Engineer: The target is an antibiotic biosynthesis monooxygenase. Its site spans helices and loops, mixing aromatic and charged side chains, and the binder is a 94-residue miniprotein.

Target sequence: MIARMWRGPVRKAQKQAYIEYLKETGLSDYAHTSGNRGVWLLCQDKGAEVEFTTLTLWDSIESIKAFAGEDYERARYYPRDREFLTRFDPKVEHFEVVEVAPR

Starting binder: NLFPGTAEEILKKADNKGLIRYVKDEFSLGPFEPFKNEIKNDKKARSLYARLRFAYYSFQFEYEMGASEEELAKLAKHVLKIQLALYEALEALQ

The predicted pose of the binder on its target:
């Protein structure tokens, strides 16, 4: 199982608008994709900005490639992200999930 | 109506510029609108539509940002392959 982590900052005043935008776009698309095992939308107050993180879990790198393309380390953006994001990182981080503690 | 022949022809015949032009100028999600209920109710079709929408909007973003011909062509091909898979999944439901 693989975790994929993306981060993007927005101006604090746009926090709520960006949450709603992500719910209609990326979060919906992740959640409906076969091979996705979970989506967490996180945010952290950074003063003038709020930094969002999407943490997504996937069955495999192949599942991520089926979603993000063969160049799966590249960050993918929706067109209207340009209205919100103050920075566009070119790549995202991937992690092997070694353990999920039982509940 | 589902028209998989055009995407299939573009994948077989087009060079990088042809792939990019097709996805930029000819492709749209509109033809899938009449099938929105079938897509919602079929797990495979729902997944393929989510992948298609994400890939298409990713292509639009990369195009607007001036990505290289090579990168845009890779994304365009990815879009078309998913489009074909979605047509096949919807046709199987008929």
């Amino acid at each position: 199982m693989i975790a994929r982590m993306w981060r993007g900052p927005v101006r604090k005043a746009q926090k709520q608008a960006y949450i709603e935008y992500l719910k209609e776009t990326g979060l919906s698309d992740y959640a409906h994709t076969s091979g996705n095992r979970g989506v967490w939308l996180l945010c952290q107050d950074k003063g003038a900005e709020v930094e969002f993180t999407t943490l997504t879990l996937w069955d495999s790198i192949e599942s991520i490639k089926a979603f993000a393309g063969e160049d799966y380390e590249r960050a993918r953006y929706y067109p209207r992200d340009r209205e919100f994001l103050t920075r566009f990182d070119p790549k995202v981080e991937h992690f092997e999930v070694v353990e999920v503690a039982p509940r | 109506n589902l028209f998989p022949g055009t995407a299939e022809e573009i994948l077989k015949k087009a060079d990088n510029k042809g792939l990019i032009r097709y996805v930029k100028d000819e492709f749209s999600l509109g033809p899938f609108e009449p099938f929105k209920n079938e897509i919602k109710n079929d797990k495979k079709a729902r997944s393929l539509y989510a992948r298609l929408r994400f890939a298409y909007y990713s292509f639009q973003f990369e195009y607007e940002m001036g990505a290289s011909e090579e990168e845009l062509a890779k994304l365009a091909k990815h879009v078309l392959k998913i489009q074909l898979a979605l047509y096949e999944a919807l046709e199987a439901l008929q």

How do they meet?

Analyst: Every structure and binding effect here is predicted by a model, not measured. Binder helix 4 runs across the site, with S47, A50 and R51 near target H32 to S34, and F54, Y57 and F61 around target Y78. Binder R53 pairs with target D29, while E62 and E64 meet target arginines. Helix 5 adds side contacts. Edits always refer to the binder, each made on the best design so far, the working design.

Engineer: Does R46K/Y57E/E71V improve or worsen binding?

Analyst: It worsens predicted binding. On helix 4, K46 trades target H32 for a salt bridge with target D29, and E57 keeps target Y78 but loses P79. On helix 5, V71 replaces an acid near target D71 and touches target R74. Binder S47 also loses its hydrogen bonds to target S34. Losing the ring at 57 may hurt, but no edit is isolated.

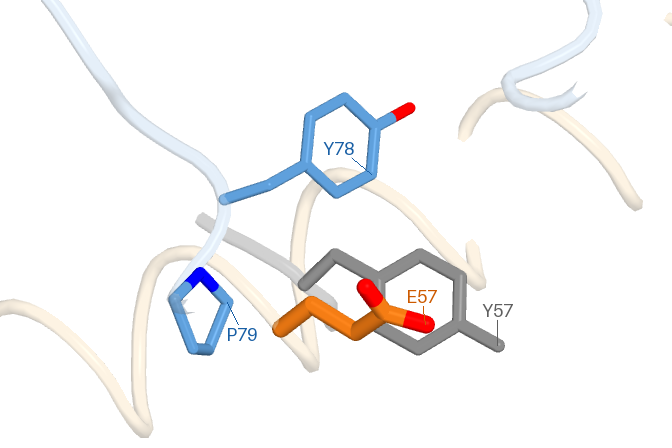
Y57E beside target Y78 and P79, with the old side chain gray, the new one orange and target residues blue. The close-ups each come from a single predicted structure, whose polar contacts are dashed; only those that persist from model to model count as bonds in the text.

Engineer: Summarise the binding consequence of R46K alone.

Analyst: Predicted binding is essentially unaltered, so R46 stays. Lysine rests against target H32 as arginine does, suggesting that this swap alone does not account for the previous loss.

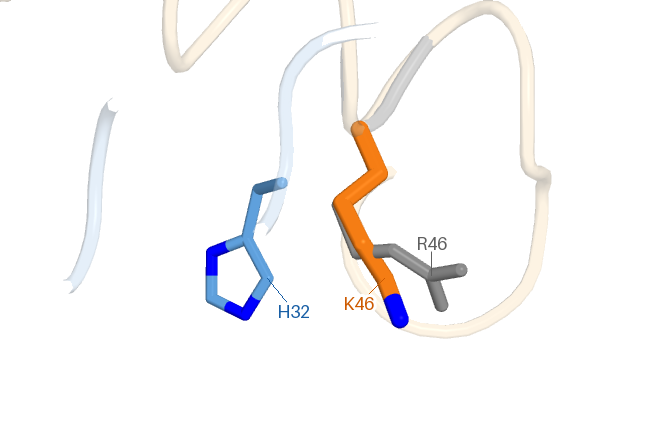
R46K beside target H32.

Engineer: Does R46G/F61H/E64G gain or lose affinity?

Analyst: It loses predicted affinity. The glycines nearly let go of target H32 and R82. F61 lies among target Y77, Y78, P79, R82 and F88, whereas histidine keeps only Y77 and F88. A smaller, more polar ring may cover that patch poorly, and glycines may loosen the helix.

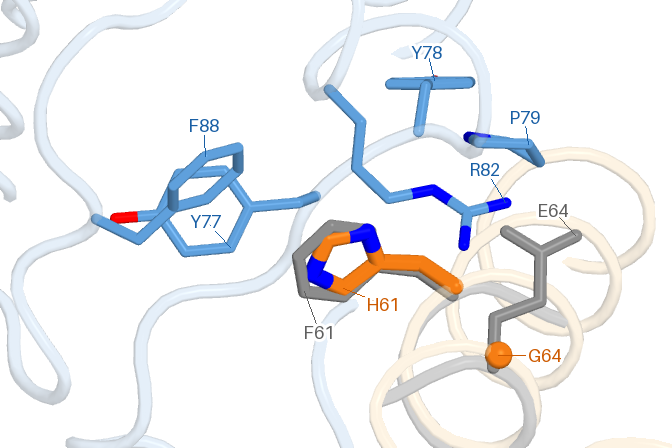
F61H and E64G with target Y77, Y78, P79, R82 and F88.

Engineer: Does R51I/Y57F give the target a stronger partner?

Analyst: No, an equivalent one in the model, and it is not kept. I51 still contacts target T33, A66 and F67, without arginine's hydrogen bond to the A66 backbone. F57 holds target Y78 and P79, so the tyrosine hydroxyl seems dispensable.

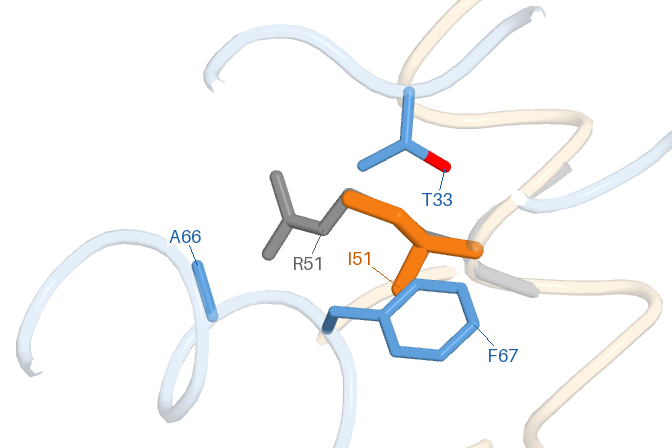
R51I with target T33, A66 and F67.

Engineer: Can you tell me whether K43E/E62D improves or worsens binding?

Analyst: It improves predicted binding and becomes the working design. On helix 4, E43 grazes target S34, where lysine had no steady contact. The shorter D62 keeps the salt bridges to target R74 and R76, and binder E71 gains one to R74. The acids may fit these arginines better, though neither edit can be credited alone.

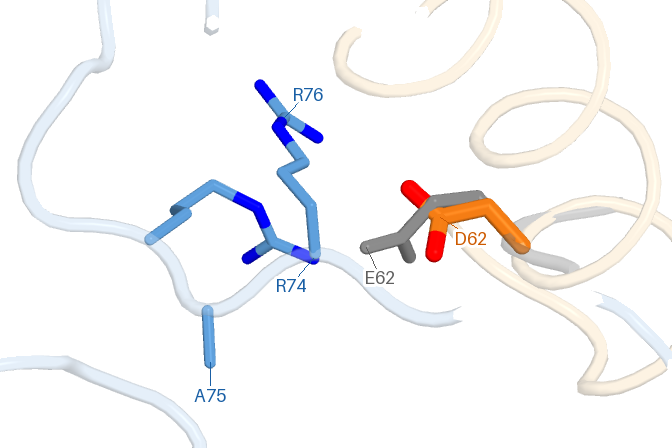
E62D with target R74, A75 and R76.

Engineer: What is the binding consequence of H78S?

Analyst: Enhanced binding is predicted, and S78 is carried forward. This helix 5 histidine hydrogen-bonds to the backbone of target F67 and G69, while serine makes no lasting contact. Binder F54 picks up target Y30, but the contacts do not clearly explain the gain.

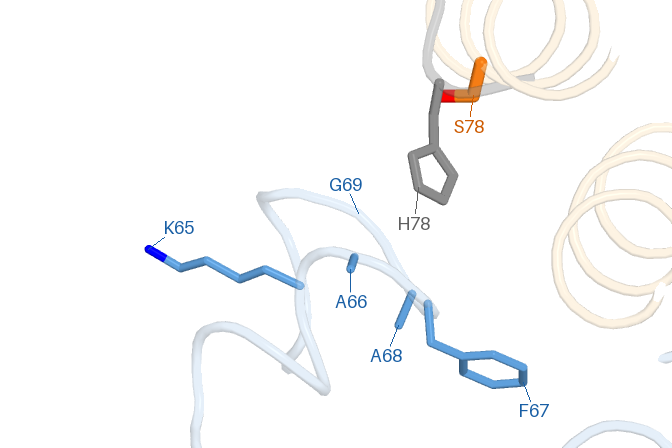
H78S beside target K65 through G69.

Engineer: Explain whether F61Y/D62H/A67G gains or loses affinity.

Analyst: It loses a great deal of predicted affinity. H62 exchanges the salt bridges to target R74 and R76 for a backbone hydrogen bond to target A75. Y61 swaps target P79 for R82, and binder loop position 67 stays off the interface. Removing an acid beside two arginines is a plausible cause, as is the added hydroxyl at 61.

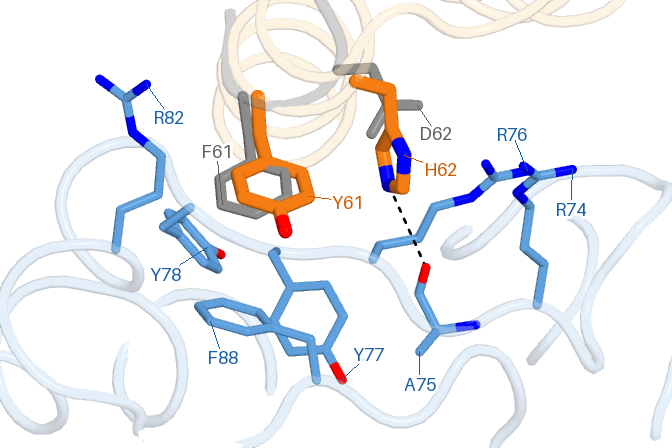
F61Y and D62H with target R74 through Y78, R82 and F88.

Engineer: Is the F54Y/Q60K variant a stronger partner than the working design?

Analyst: No, it is modelled as equivalent, and neither edit is kept. Y54 retains phenylalanine's contacts with target Y30, F67, A68, R76 and Y78, and K60 touches target P79 as glutamine does. There appears to be room for a hydroxyl at 54.

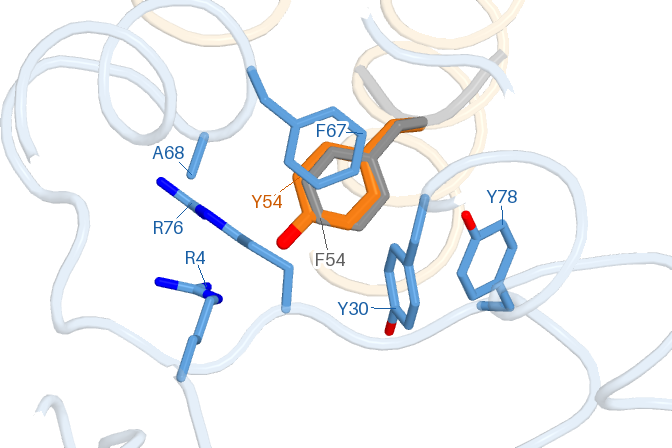
F54Y among target Y30, F67, A68, R76 and Y78.

Engineer: Does R51W/F54I/Y57L improve or worsen binding to the target?

Analyst: It worsens predicted binding. W51 loses target T33 and the hydrogen bond to target A66. I54 gains target D29 but no longer reaches A68, R76 or Y78, while L57 keeps tyrosine's partners. A branched side chain may span the middle of the site less well than a ring, though the edits are not separated.

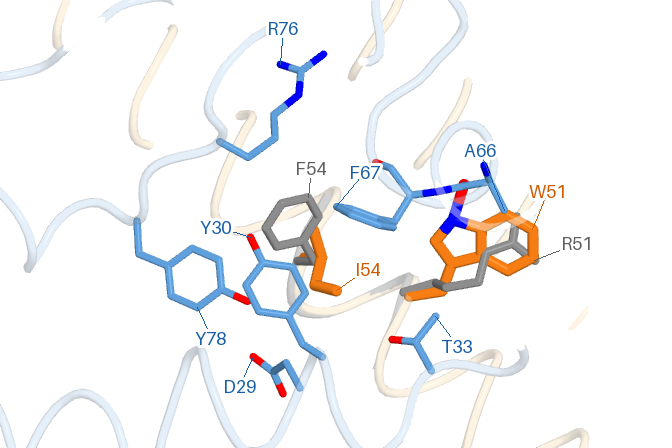
F54I and R51W with target D29, Y30, T33, A66, F67, R76 and Y78.

Engineer: Summarise what A50G/R51K does to binding.

Analyst: Predicted binding is greatly reduced. A50 sits against target D29 and H32, whereas glycine only brushes target D29 and F67. K51 keeps the backbone bond to target A66 but loses T33, and binder S47 drops a hydrogen bond to target S34. Alanine's methyl may supply both close packing and helix stability, but either edit could contribute.

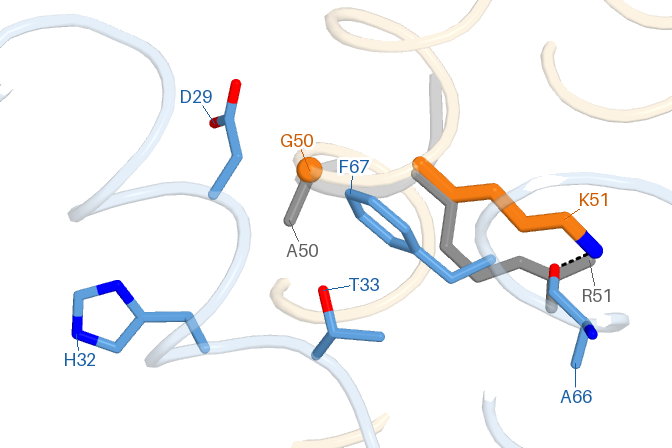
R51K and A50G with target D29, H32, T33, A66 and F67.

Engineer: Does R51I/E64Q gain or lose affinity against the working design?

Analyst: It loses predicted affinity heavily. I51 again keeps its packing without the bond to target A66. Q64 gives up the salt bridge to target R82, and binder F54 loses target Y30. Since R51I appeared in a neutral variant, suspicion falls on E64Q or the combination in this background, but the contacts leave the size of the loss unexplained.

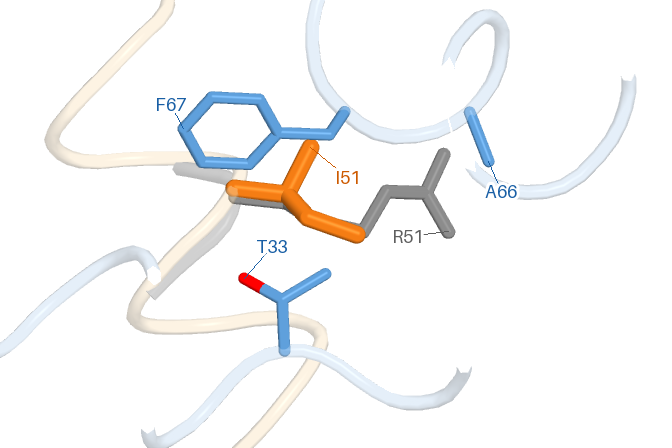
R51I beside target T33, A66 and F67.

Engineer: Would A50K/E71D/L75Y give the target a stronger partner?

Analyst: No, a far weaker one is predicted. Beforehand, A50 contacts target D29 and H32, E71 pairs with target R74, and L75 leans on target R76. The variant cannot be placed reliably, so its contacts are unknown. Crowding by a long lysine at 50 is one guess.

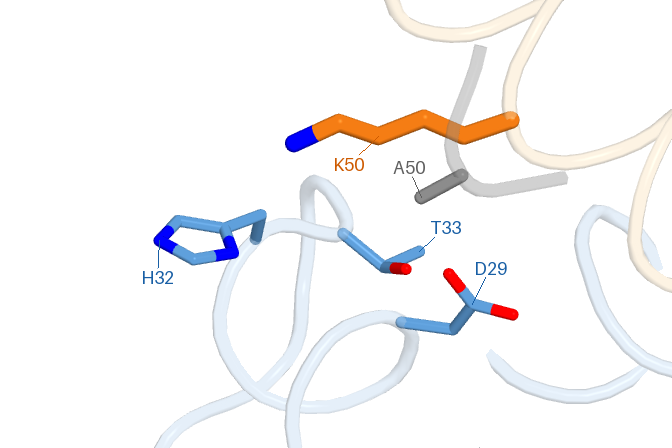
A50K with target D29, H32 and T33.

Engineer: Does N37D/S78R/K81E improve or worsen binding?

Analyst: It improves computed binding, and all three edits join the working design. Unlike serine, R78 reaches the target, hydrogen-bonding to its A66 and F67 backbone and touching its G69. Binder positions 37, on helix 3, and 81, on helix 5, make no steady contact before or after. Arginine suits exposed backbone carbonyls and is the likeliest contributor, although the new acids could matter too.

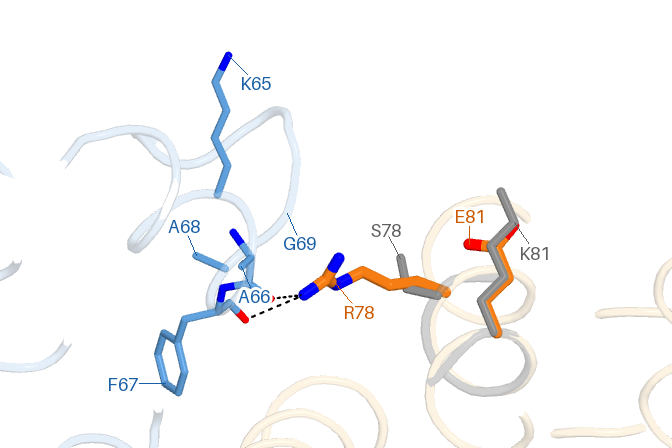
S78R and K81E with target K65 through G69.

Engineer: What does E64H mean for binding?

Analyst: Binding is expected to be about unaltered, and E64 stays. Histidine only skims target R82, where glutamate forms a salt bridge, so that bridge appears dispensable here.

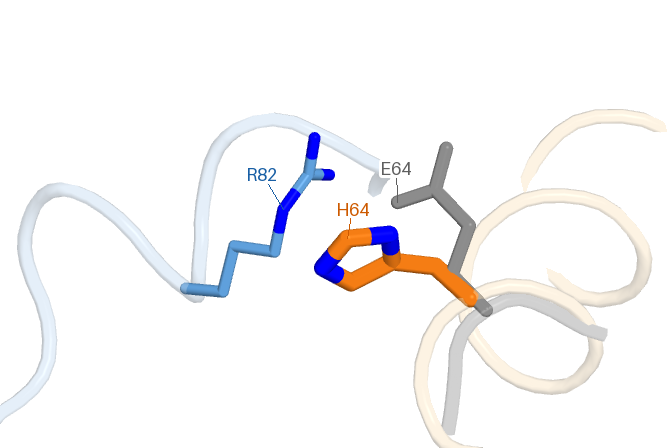
E64H beside target R82.

Engineer: Explain whether F54Q/F61Y gains or loses affinity.

Analyst: It loses much of its predicted affinity. Q54 keeps target F67, R76 and Y78 but loses A68, and binder R51 and S58 lose target F67 and R76 respectively. Y61 retains all of phenylalanine's neighbours. Added polarity at these two aromatic patches may be the cost, with each edit's share unknown.

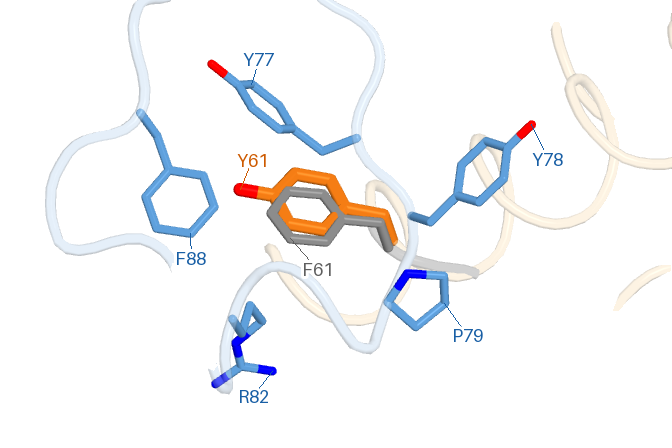
F61Y among target Y77, Y78, P79, R82 and F88.

Engineer: Does S47N make the binder a stronger partner?

Analyst: No, a much weaker one in the model. Serine nestles against target T33 and S34, hydrogen-bonding to both the backbone and side chain of S34. Asparagine keeps the backbone bond but loses the other, and both it and binder R51 lose target T33. This lone edit suggests that the target loop needs a very small polar partner.

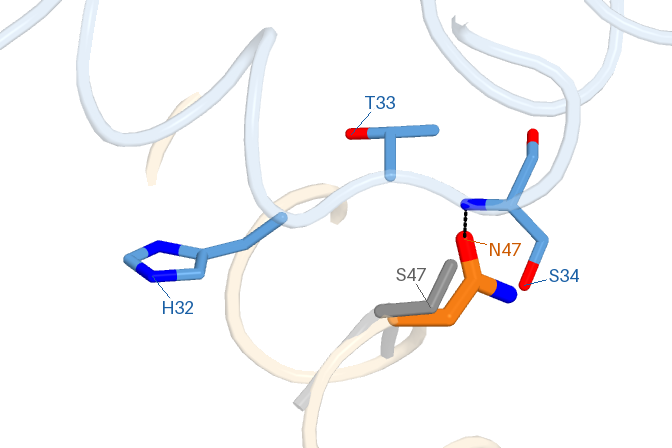
S47N with target H32, T33 and S34.

Engineer: Is binding improved or worsened by A50R/E71Y?

Analyst: Greatly worsened, according to the prediction. R50 keeps alanine's contacts and adds a salt bridge to target D29 and a hydrogen bond to target S28. Y71 replaces the salt bridge to target R74 with hydrogen bonds to target R74 and R76, while binder D62 loses its bridge to R76. Bulk at 50 or weaker charge pairing may outweigh the new bonds.

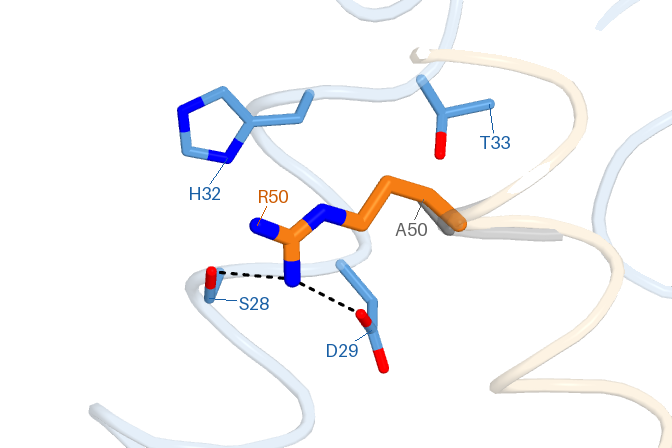
A50R with target S28, D29, H32 and T33.

Engineer: Summarise the binding consequence of R51V/F61W.

Analyst: Reduced binding is predicted. V51 holds only target F67, losing T33 and A66. W61 gains target D81 but loses Y78. Valine may be too short, or tryptophan too large to sit as phenylalanine does.

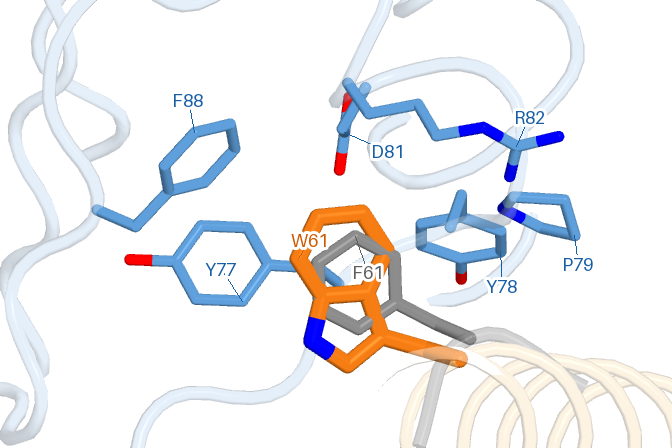
F61W among target Y77, Y78, P79, D81, R82 and F88.

Engineer: Does R78H gain or lose affinity?

Analyst: It loses predicted affinity, so R78 stays. Histidine still touches target G69 but lacks the backbone hydrogen bonds to target A66 and F67. With nothing else edited, this supports a role for arginine's reach.

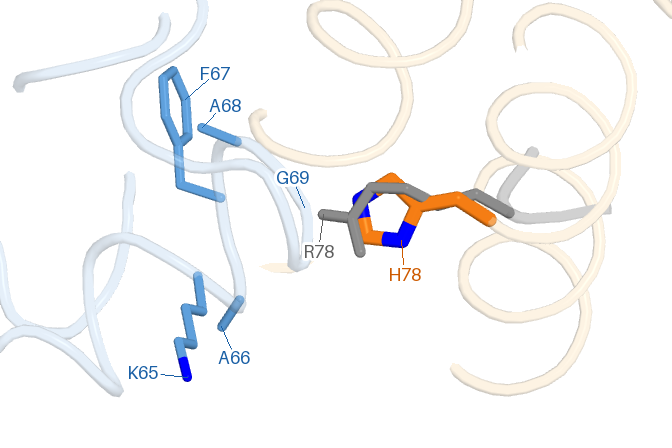
R78H beside target K65 through G69.

Engineer: Which design is best overall?

Analyst: The one carrying N37D/K43E/E62D/H78R/K81E, which is predicted to bind far better than the start and has a confidently modelled interface.

Final binder: NLFPGTAEEILKKADNKGLIRYVKDEFSLGPFEPFKDEIKNDEKARSLYARLRFAYYSFQFDYEMGASEEELAKLAKRVLEIQLALYEALEALQ

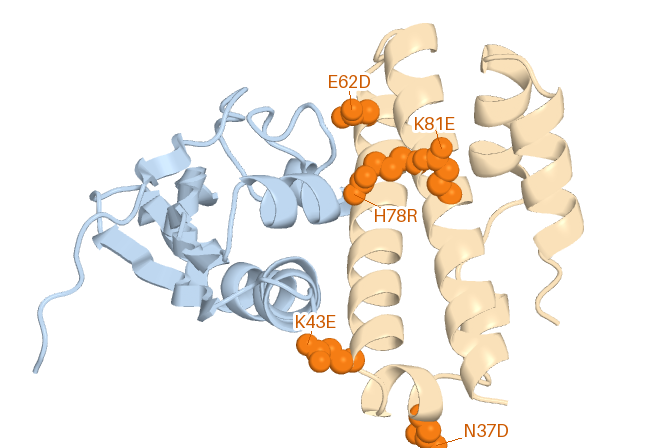
The final complex, with the target pale blue, the binder pale orange and side chains that differ from the start as orange spheres.

Engineer: What does this target want from a binder?

Analyst: The predictions favor a helix with small residues, S47 and A50, against target D29 to S34, followed by rings around target Y78: phenylalanine or tyrosine at 54 and 57, and phenylalanine at 61. Around that core, they favor acids at 62 and 71 facing target R74 and R76, and arginine at 78 reaching the backbone of target A66 and F67. Binder R51 and R53 also bond to the target backbone, though isoleucine passes once at 51 and 53 is never varied. Binder positions 46, 60 and 64 tolerate some change.

The clearest things to avoid are asparagine at 47 and histidine at 78. On the weaker evidence of combined edits, the predictions also disfavor glycine or long side chains at 50, losing the rings at 54 or 57, replacing F61, and removing the acid at 62.